# Substitutions in a minibinder against a DUF559 domain-containing protein

The target is a DUF559 domain-containing protein from unclassified Elusimicrobiota.

Target sequence: MKEQEIQTYLDKRLKETAEWINNAVRSRFLALSQACDQSSPVERILLAEMLIGLPEEVAIIPQKDITGMGFPCIVDFLLVLPHTKKSVIVECDGERHQKDPRTIKDDKKRDRRLLLSGIPVLRFTTDEILYHAADVIHELRKARDLFDR

Starting binder: SEIEEILKRMEKIVDKLKNEEIKEKFEKMKKYIKESKNEENIYKIMLNFLLYIIFSAGQFSKEALELAKEVVELARKHFPDFKFAYLYYLEQ

The two are predicted to dock like this:
């Protein structure tokens, strides 16, 4: 078997695998995207990036009411880690949200209380999601590695 | 270059929208693309920006949709394992 023929076969297999992954991600995206905040364009963009970049076993729950966890609020995304069943909260902060001093203070207090309860909160800006999605996903993978032990 | 041609077409779409926030984000996108050394990441940035336009306008821009399909095709031409969720959503 010539080296050129082996390389062609490997390229074909890589393309077929990528197409299968894309189809599975599209099905999950269609199912979950309707639950995202439709007034926030970046929530669906981040959903798609997480579905591509995180293992399928990480559950992603858009617009989750976490009152049952002791905090009466709705978070943009609740991630449930597959081995420990621990939760990670992910928030898409708009530019207005970041510039409001009252909102920033309230967010910091809530995030501390959630962290002390074992629930980390990761917040990402619109610009981070649009232009640095790889870094966002890298940080989410780190959170998974830390908390799914 | 193919990326420069795509950017020119994106600029035409952005100009038609007459939206200062989207225009500012487009100029910022161009800066990040210019600084990027990873061509695959450039395609993801352009795709995410086109989706941002589509979702922000409250209506699909036919031009933005067609351009996004072309960007996906170009990305897969250069990176056969290029992963994306948007094409099937856009076809629906």
């Amino acid at each position: 078997m010539k080296e050129q023929e082996i390389q062609t076969y490997l390229d074909k297999r890589l393309k077929e695998t990528a197409e299968w992954i894309n189809n599975a991600v599209r099905s999950r995206f269609l199912a979950l995207s309707q639950a995202c905040d439709q007034s926030s364009p970046v929530e669906r963009i981040l959903l798609a990036e997480m579905l591509i970049g995180l293992p399928e076993e990480v559950a992603i729950i858009p617009q989750k009411d976490i009152t049952g966890m002791g905090f009466p609020c709705i978070v943009d995304f609740l991630l449930v880690l597959p081995h420990t069943k621990k939760s990670v909260i992910v928030e898409c902060d708009g530019e207005r949200h970041q510039k409001d001093p009252r909102t920033i203070k309230d967010d910091k207090k809530r995030d501390r209380r959630l962290l002390l309860s074992g629930i980390p909160v990761l917040r990402f800006t619109t610009d981070e999601i649009l232009y640095h999605a790889a870094d966002v996903i890298h940080e989410l993978r780190k959170a998974r590695d830390l908390f799914d032990r | 270059s193919e990326i420069e041609e795509i950017l020119k077409r994106m600029e035409k779409i952005v100009d038609k929208l007459k939206n200062e926030e989207i225009k500012e984000k487009f100029e910022k996108m161009k800066k990040y693309i210019k600084e990027s050394k990873n061509e695959e990441n450039i395609y993801k940035i352009m795709l995410n920006f086109l989706l941002y336009i589509i979702f922000s306008a409250g209506q699909f821009s036919k031009e933005a949709l067609e351009l996004a399909k072309e960007v996906v095709e170009l990305a897969r031409k250069h990176f056969p394992d290029f992963k994306f969720a948007y094409l099937y959503y856009l076809e629906q």

All structures and changes in binding described here are computed predictions, not laboratory measurements.

## Asn41 to Ser, Tyr52 to Arg

In the binder's third helix, Asn41 grazes target Ala134, while Tyr52 rests against target Pro41, Val42 and Leu130. What do serine and arginine do here?

Prediction: The modelled interface deteriorates sharply, leaving no reliable pose. Arginine's charge probably suits this nonpolar patch poorly, though the serine may also matter. The starting binder remains the working design.

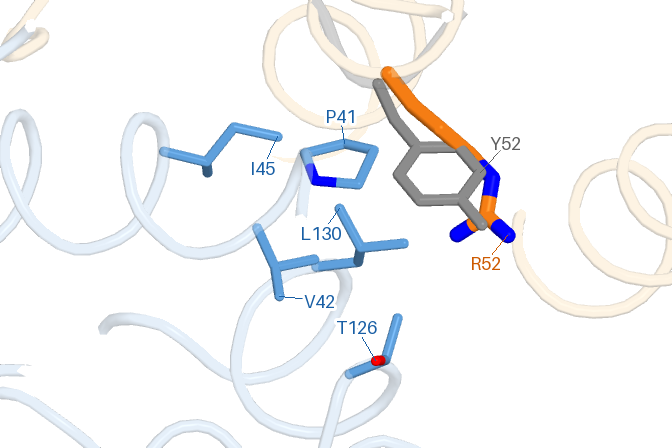
Tyr52 to Arg overlaid on the earlier pose near target Pro41, Val42 and Leu130, with the old side chain gray, the new one orange and target residues blue. Throughout, dashed lines are the polar contacts of just the one model drawn; the text follows the consensus of the predictions, so the two can differ.

## Asn48 to Lys, Gln92 to Arg

Binder Asn48, also in the third helix, lies against target Ile45 and hydrogen-bonds to target Glu49; the terminal Gln92 has no lasting contact. How do positive charges fare?

Prediction: The modelled interface deteriorates severely, and the binder cannot be placed with confidence. Lysine could in principle pair with Glu49, but may be too long for this site.

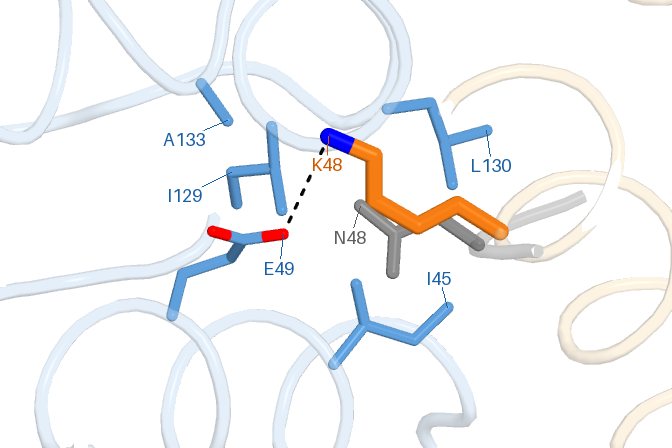
Asn48 to Lys beside target Ile45, Glu49 and Leu130.

## Asn48 to Asp, Phe55 to Ile

Binder Asn48 bonds to target Glu49, and Phe55, two helical turns along, covers target Pro41, Arg44 and Ile45. What follows from an acid and a smaller hydrophobe?

Prediction: A large deterioration of the modelled interface results. The binder adopts another pose, with Asp48 meeting target Ser27 and Arg28, and Ile55 only brushing target Ala31, Leu32 and Ala35. Repulsion from Glu49 and lost aromatic packing could both disfavor the original site.

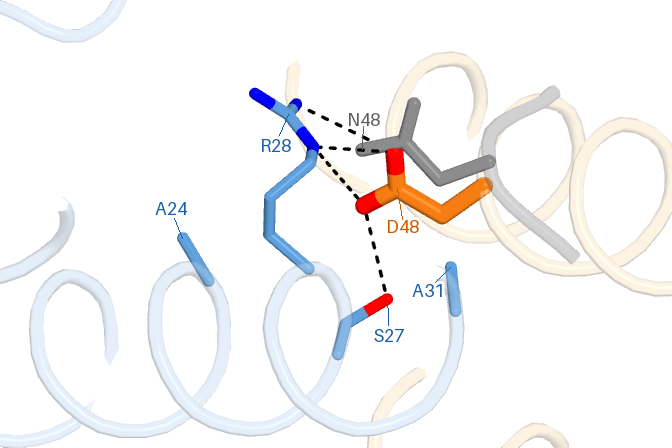
Asn48 to Asp near target Ser27 and Arg28, with the old binder overlaid on the new pose.

## Met29 to Asn, Asn48 to Gly

Met29, in the binder's second helix, leans on target Tyr131, while Asn48 spans target Ile45 and Glu49. What happens when both shrink?

Prediction: The modelled interface deteriorates greatly, and no dependable pose emerges. Asparagine offers Tyr131 less nonpolar surface, while glycine has no side chain and tends to loosen helices. Either could be responsible.

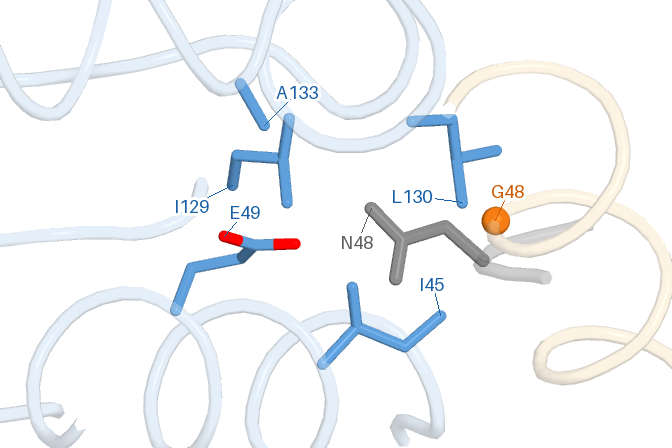
Asn48 to Gly beside target Ile45 and Glu49.

## Lys25 to Arg, Lys83 to Asn

Binder Lys25, in the second helix, forms a salt bridge with target Asp127 and a backbone hydrogen bond with Tyr131. Loop residue Lys83 lies along target Ile21 and Ile52. How does this variant compare?

Prediction: The modelled interface deteriorates. Arg25 keeps lysine's bonds and reaches target Thr126, but Asn83 finds no stable partner. The pose shifts, breaking binder Lys44's salt bridge to target Glu49. Losing the long hydrocarbon stem at 83 is a plausible cause.

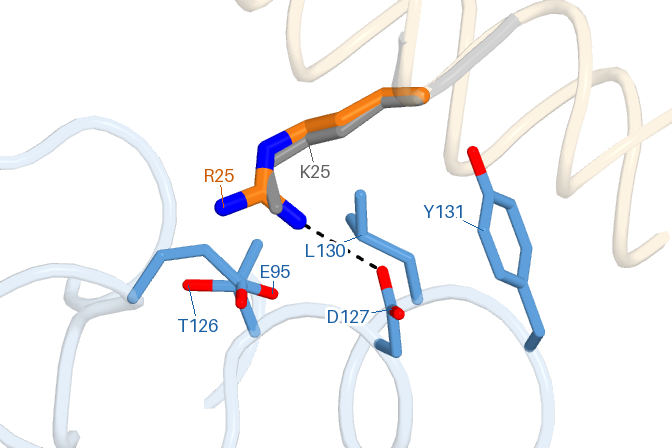
Lys25 to Arg near target Thr126, Asp127 and Tyr131, with the old binder overlaid on the new pose.

## Ala85 to Asn, Tyr86 to Arg

In the binder's final loop, Ala85 lightly touches target Val25, Arg26, Ala48 and Ile52, and Tyr86 sits on Ala48. What do more polar residues bring?

Prediction: Here the modelled interface deteriorates markedly. Asn85 skims target Asn22 and Ile52, while Arg86 meets Ile52 and pairs with Glu49. The pose shifts and binder Lys44 loses Glu49, so the new salt bridge may simply displace an old one, at a cost in nonpolar packing.

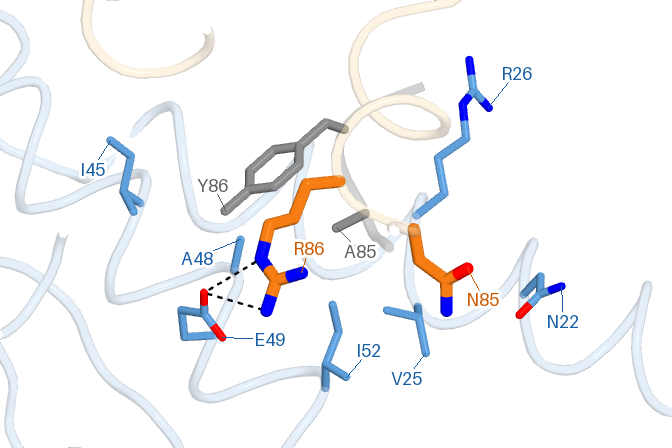
Ala85 to Asn and Tyr86 to Arg near target Asn22, Ala48, Glu49 and Ile52.

## Asn48 to Met, Phe55 to Lys

Binder Asn48 and Phe55 both touch target Ile45, with Asn48 also bonding to Glu49. What if the first becomes nonpolar and the second charged?

Prediction: The modelled interface deteriorates steeply, with no trustworthy pose. Methionine cannot replace the amide's hydrogen bond, and lysine would bring positive charge near target Arg44; both probably hurt.

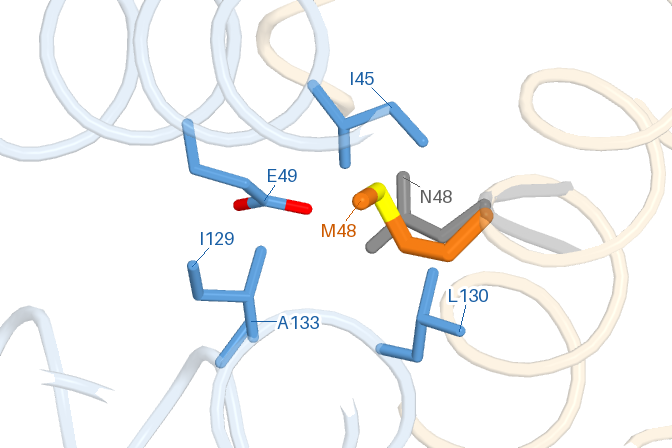
Asn48 to Met overlaid on the earlier pose near target Ile45 and Glu49.

## Tyr52 to Leu, Phe55 to Tyr

The rings of binder Tyr52 and Phe55 together cover target Pro41, Val42, Arg44, Ile45 and Leu130. How do these fairly conservative substitutions fare?

Prediction: The modelled interface deteriorates by a wide margin. Leu52 no longer reaches target Val42, and Tyr55 loses target Ile45. The patch seems to demand a particular shape as well as hydrophobicity.

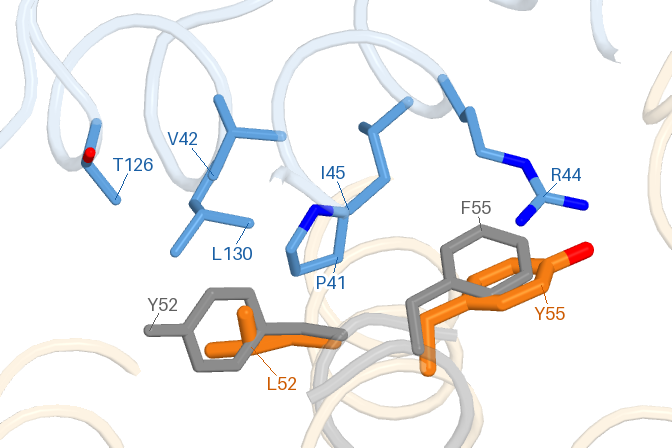
Tyr52 to Leu and Phe55 to Tyr over target Pro41, Val42, Arg44, Ile45 and Leu130.

## Phe55 to Ile, Tyr88 to Phe

Binder Phe55 lies over target Pro41, Arg44 and Ile45, and loop residue Tyr88 meets target Arg26 and Leu30. What does trimming both do?

Prediction: The modelled interface deteriorates heavily. Ile55 retains only Pro41, and Phe88 makes no consistent contact. The branched isoleucine probably cannot cover the same surface as a ring, though the effects of the two substitutions are not separated.

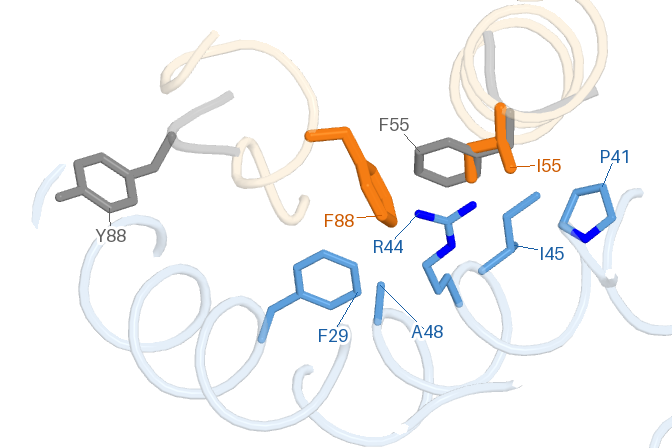
Phe55 to Ile and Tyr88 to Phe near target Phe29, Pro41, Arg44 and Ile45, with the old binder overlaid on the new pose.

## Asn48 to Gln, Leu87 to Tyr

Binder Asn48 touches target Ile45 and Glu49, while Leu87 in the loop just reaches target Arg26. What comes of a longer amide and a ring?

Prediction: The modelled interface deteriorates, though less than with the other substitutions at 48. Gln48 still bonds to Glu49 but trades Ile45 for target Leu130, and Tyr87 has no settled contact. An amide appears to suit position 48, with asparagine's length fitting best.

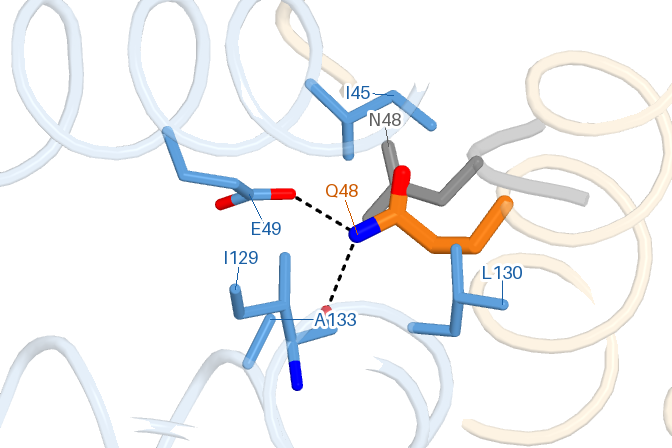
Asn48 to Gln among target Ile45, Glu49 and Leu130.

## Phe49 to Leu, Leu87 to Met

Binder Phe49, in the third helix, grazes target Tyr131, as Leu87 does target Arg26. Does exchanging these hydrophobes matter?

Prediction: The modelled interface is essentially unchanged, despite a shifted pose. Leu49 brushes target Leu130 and Met87 holds no contact, suggesting that both positions are peripheral. Neither substitution is kept.

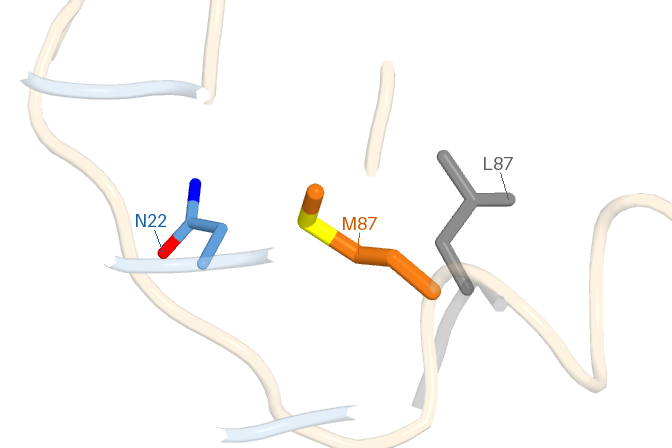
Leu87 to Met, shown with target Asn22.

## Lys44 to Arg, Tyr89 to Glu

Lys44, in the binder's third helix, forms a salt bridge with target Glu49. Loop residue Tyr89 rests on target Phe29 and hydrogen-bonds to target Arg44. What is the effect of replacing both?

Prediction: The modelled interface improves, and this variant becomes the working design. Binder Arg44 lies against Glu49 without the salt bridge, and Glu89 has no persistent partner. These contacts do not explain the gain.

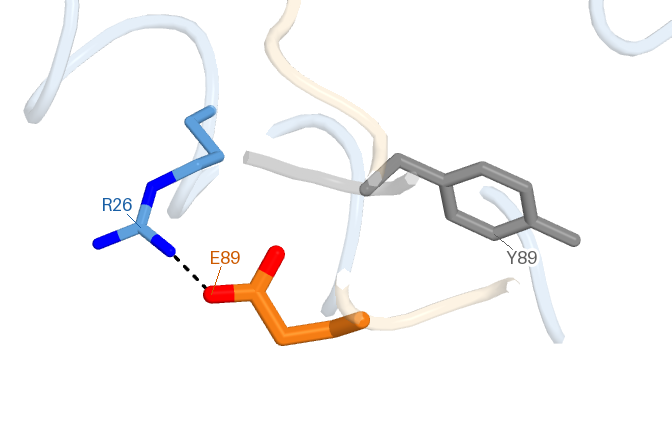
Tyr89 to Glu near target Arg26, with the old binder overlaid on the new pose.

## Lys25 to Met, Tyr88 to His

In the working design, Lys25 pairs with target Glu95 and Asp127, while Tyr88 only skims target Arg26. What do methionine and histidine change?

Prediction: The modelled interface holds about level, and the variant is set aside. Met25 gives up the salt bridges but keeps the backbone hydrogen bond with target Tyr131; His88 makes no regular contact. The charge at 25 may be dispensable, perhaps because binder Lys28 also engages Asp127.

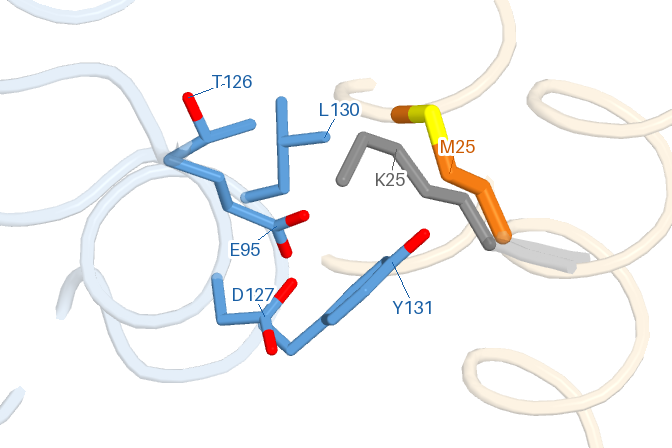
Lys25 to Met near target Glu95, Asp127 and Tyr131.

## Phe26 to Leu, Phe84 to Tyr

Binder Phe26, in the second helix, lightly touches target Tyr131, and loop residue Phe84 brushes target Asn22 and Ile52. How does this pair of substitutions fare?

Prediction: The modelled interface improves, so both enter the working design. Leu26 still grazes Tyr131, while Tyr84 settles against Asn22 with a backbone hydrogen bond. Binder Tyr52 also gains target Ile45, and binder Arg76 pairs with target Glu19. A better-seated loop may be the reason, though neither substitution is tried alone.

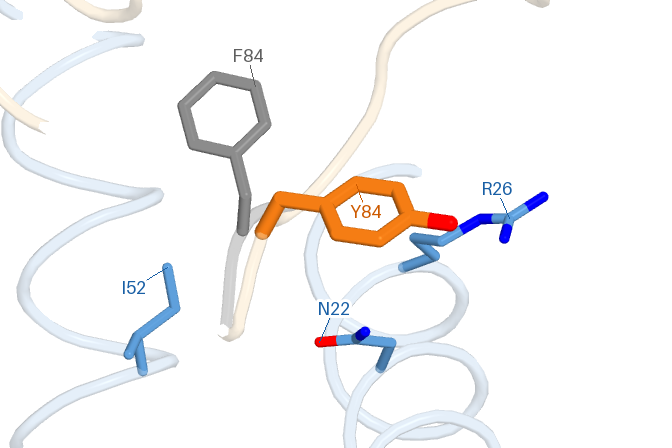
Phe84 to Tyr near target Asn22, Arg26 and Ile52.

## Glu21 to Tyr, Lys83 to Arg

Glu21, in the binder's second helix, sits near the like-charged target Glu95, and Lys83 runs along target Ile21 and Ile52. What do tyrosine and arginine do?

Prediction: Little changes in the modelled interface, and the working design stays. Tyr21 touches and hydrogen-bonds to Glu95, while Arg83 keeps lysine's packing and bonds to the Ile52 backbone. The added bonds bring no evident gain, possibly because water competes for them.

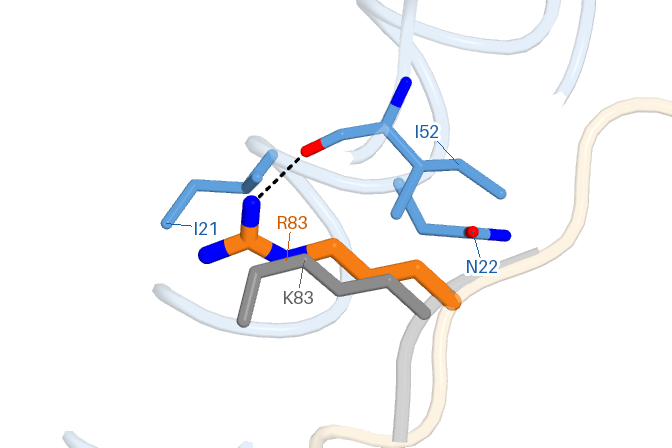
Lys83 to Arg beside target Ile21, Asn22 and Ile52.

## What the target wants from a binder

The best design carries Phe26 to Leu, Lys44 to Arg, Phe84 to Tyr and Tyr89 to Glu. Its modelled interface is confidently predicted and greatly improved over the start.

Final binder: SEIEEILKRMEKIVDKLKNEEIKEKLEKMKKYIKESKNEENIYRIMLNFLLYIIFSAGQFSKEALELAKEVVELARKHFPDFKYAYLYELEQ

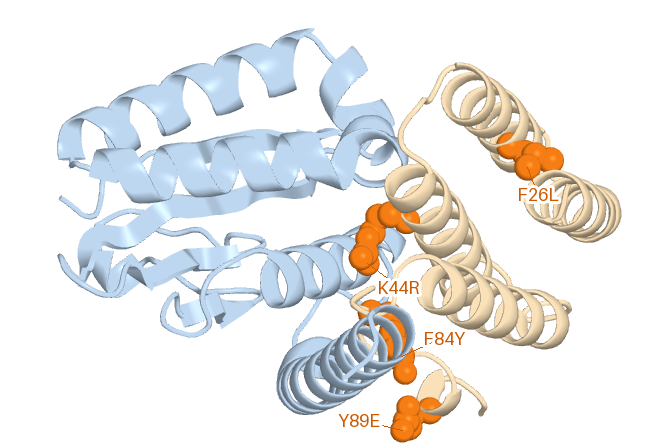
The final complex, with the target pale blue, the binder pale orange and the substituted side chains as orange spheres.

The predictions favor keeping the core of the binder's third helix: Tyr52 and Phe55 as rings over target Pro41, Val42, Ile45 and Leu130, and Asn48 as a short, neutral hydrogen-bond partner for target Glu49. In the second helix, binder Lys28, Met29 and Tyr32 gather around target Tyr131, while position 25 appears to tolerate a neutral chain.

In the loop, they favor a long lysine or arginine at 83 along target Ile21 and Ile52, Tyr84 against target Asn22, and Ala85 and Tyr86 near target Phe29. Binder Glu89 pairs with target Arg26 in the final model.

Because substitutions come in pairs, each position's share remains uncertain. Still, the predictions argue against replacing residues 48, 52 or 55, especially with charged ones, and against trading nonpolar packing for an extra salt bridge.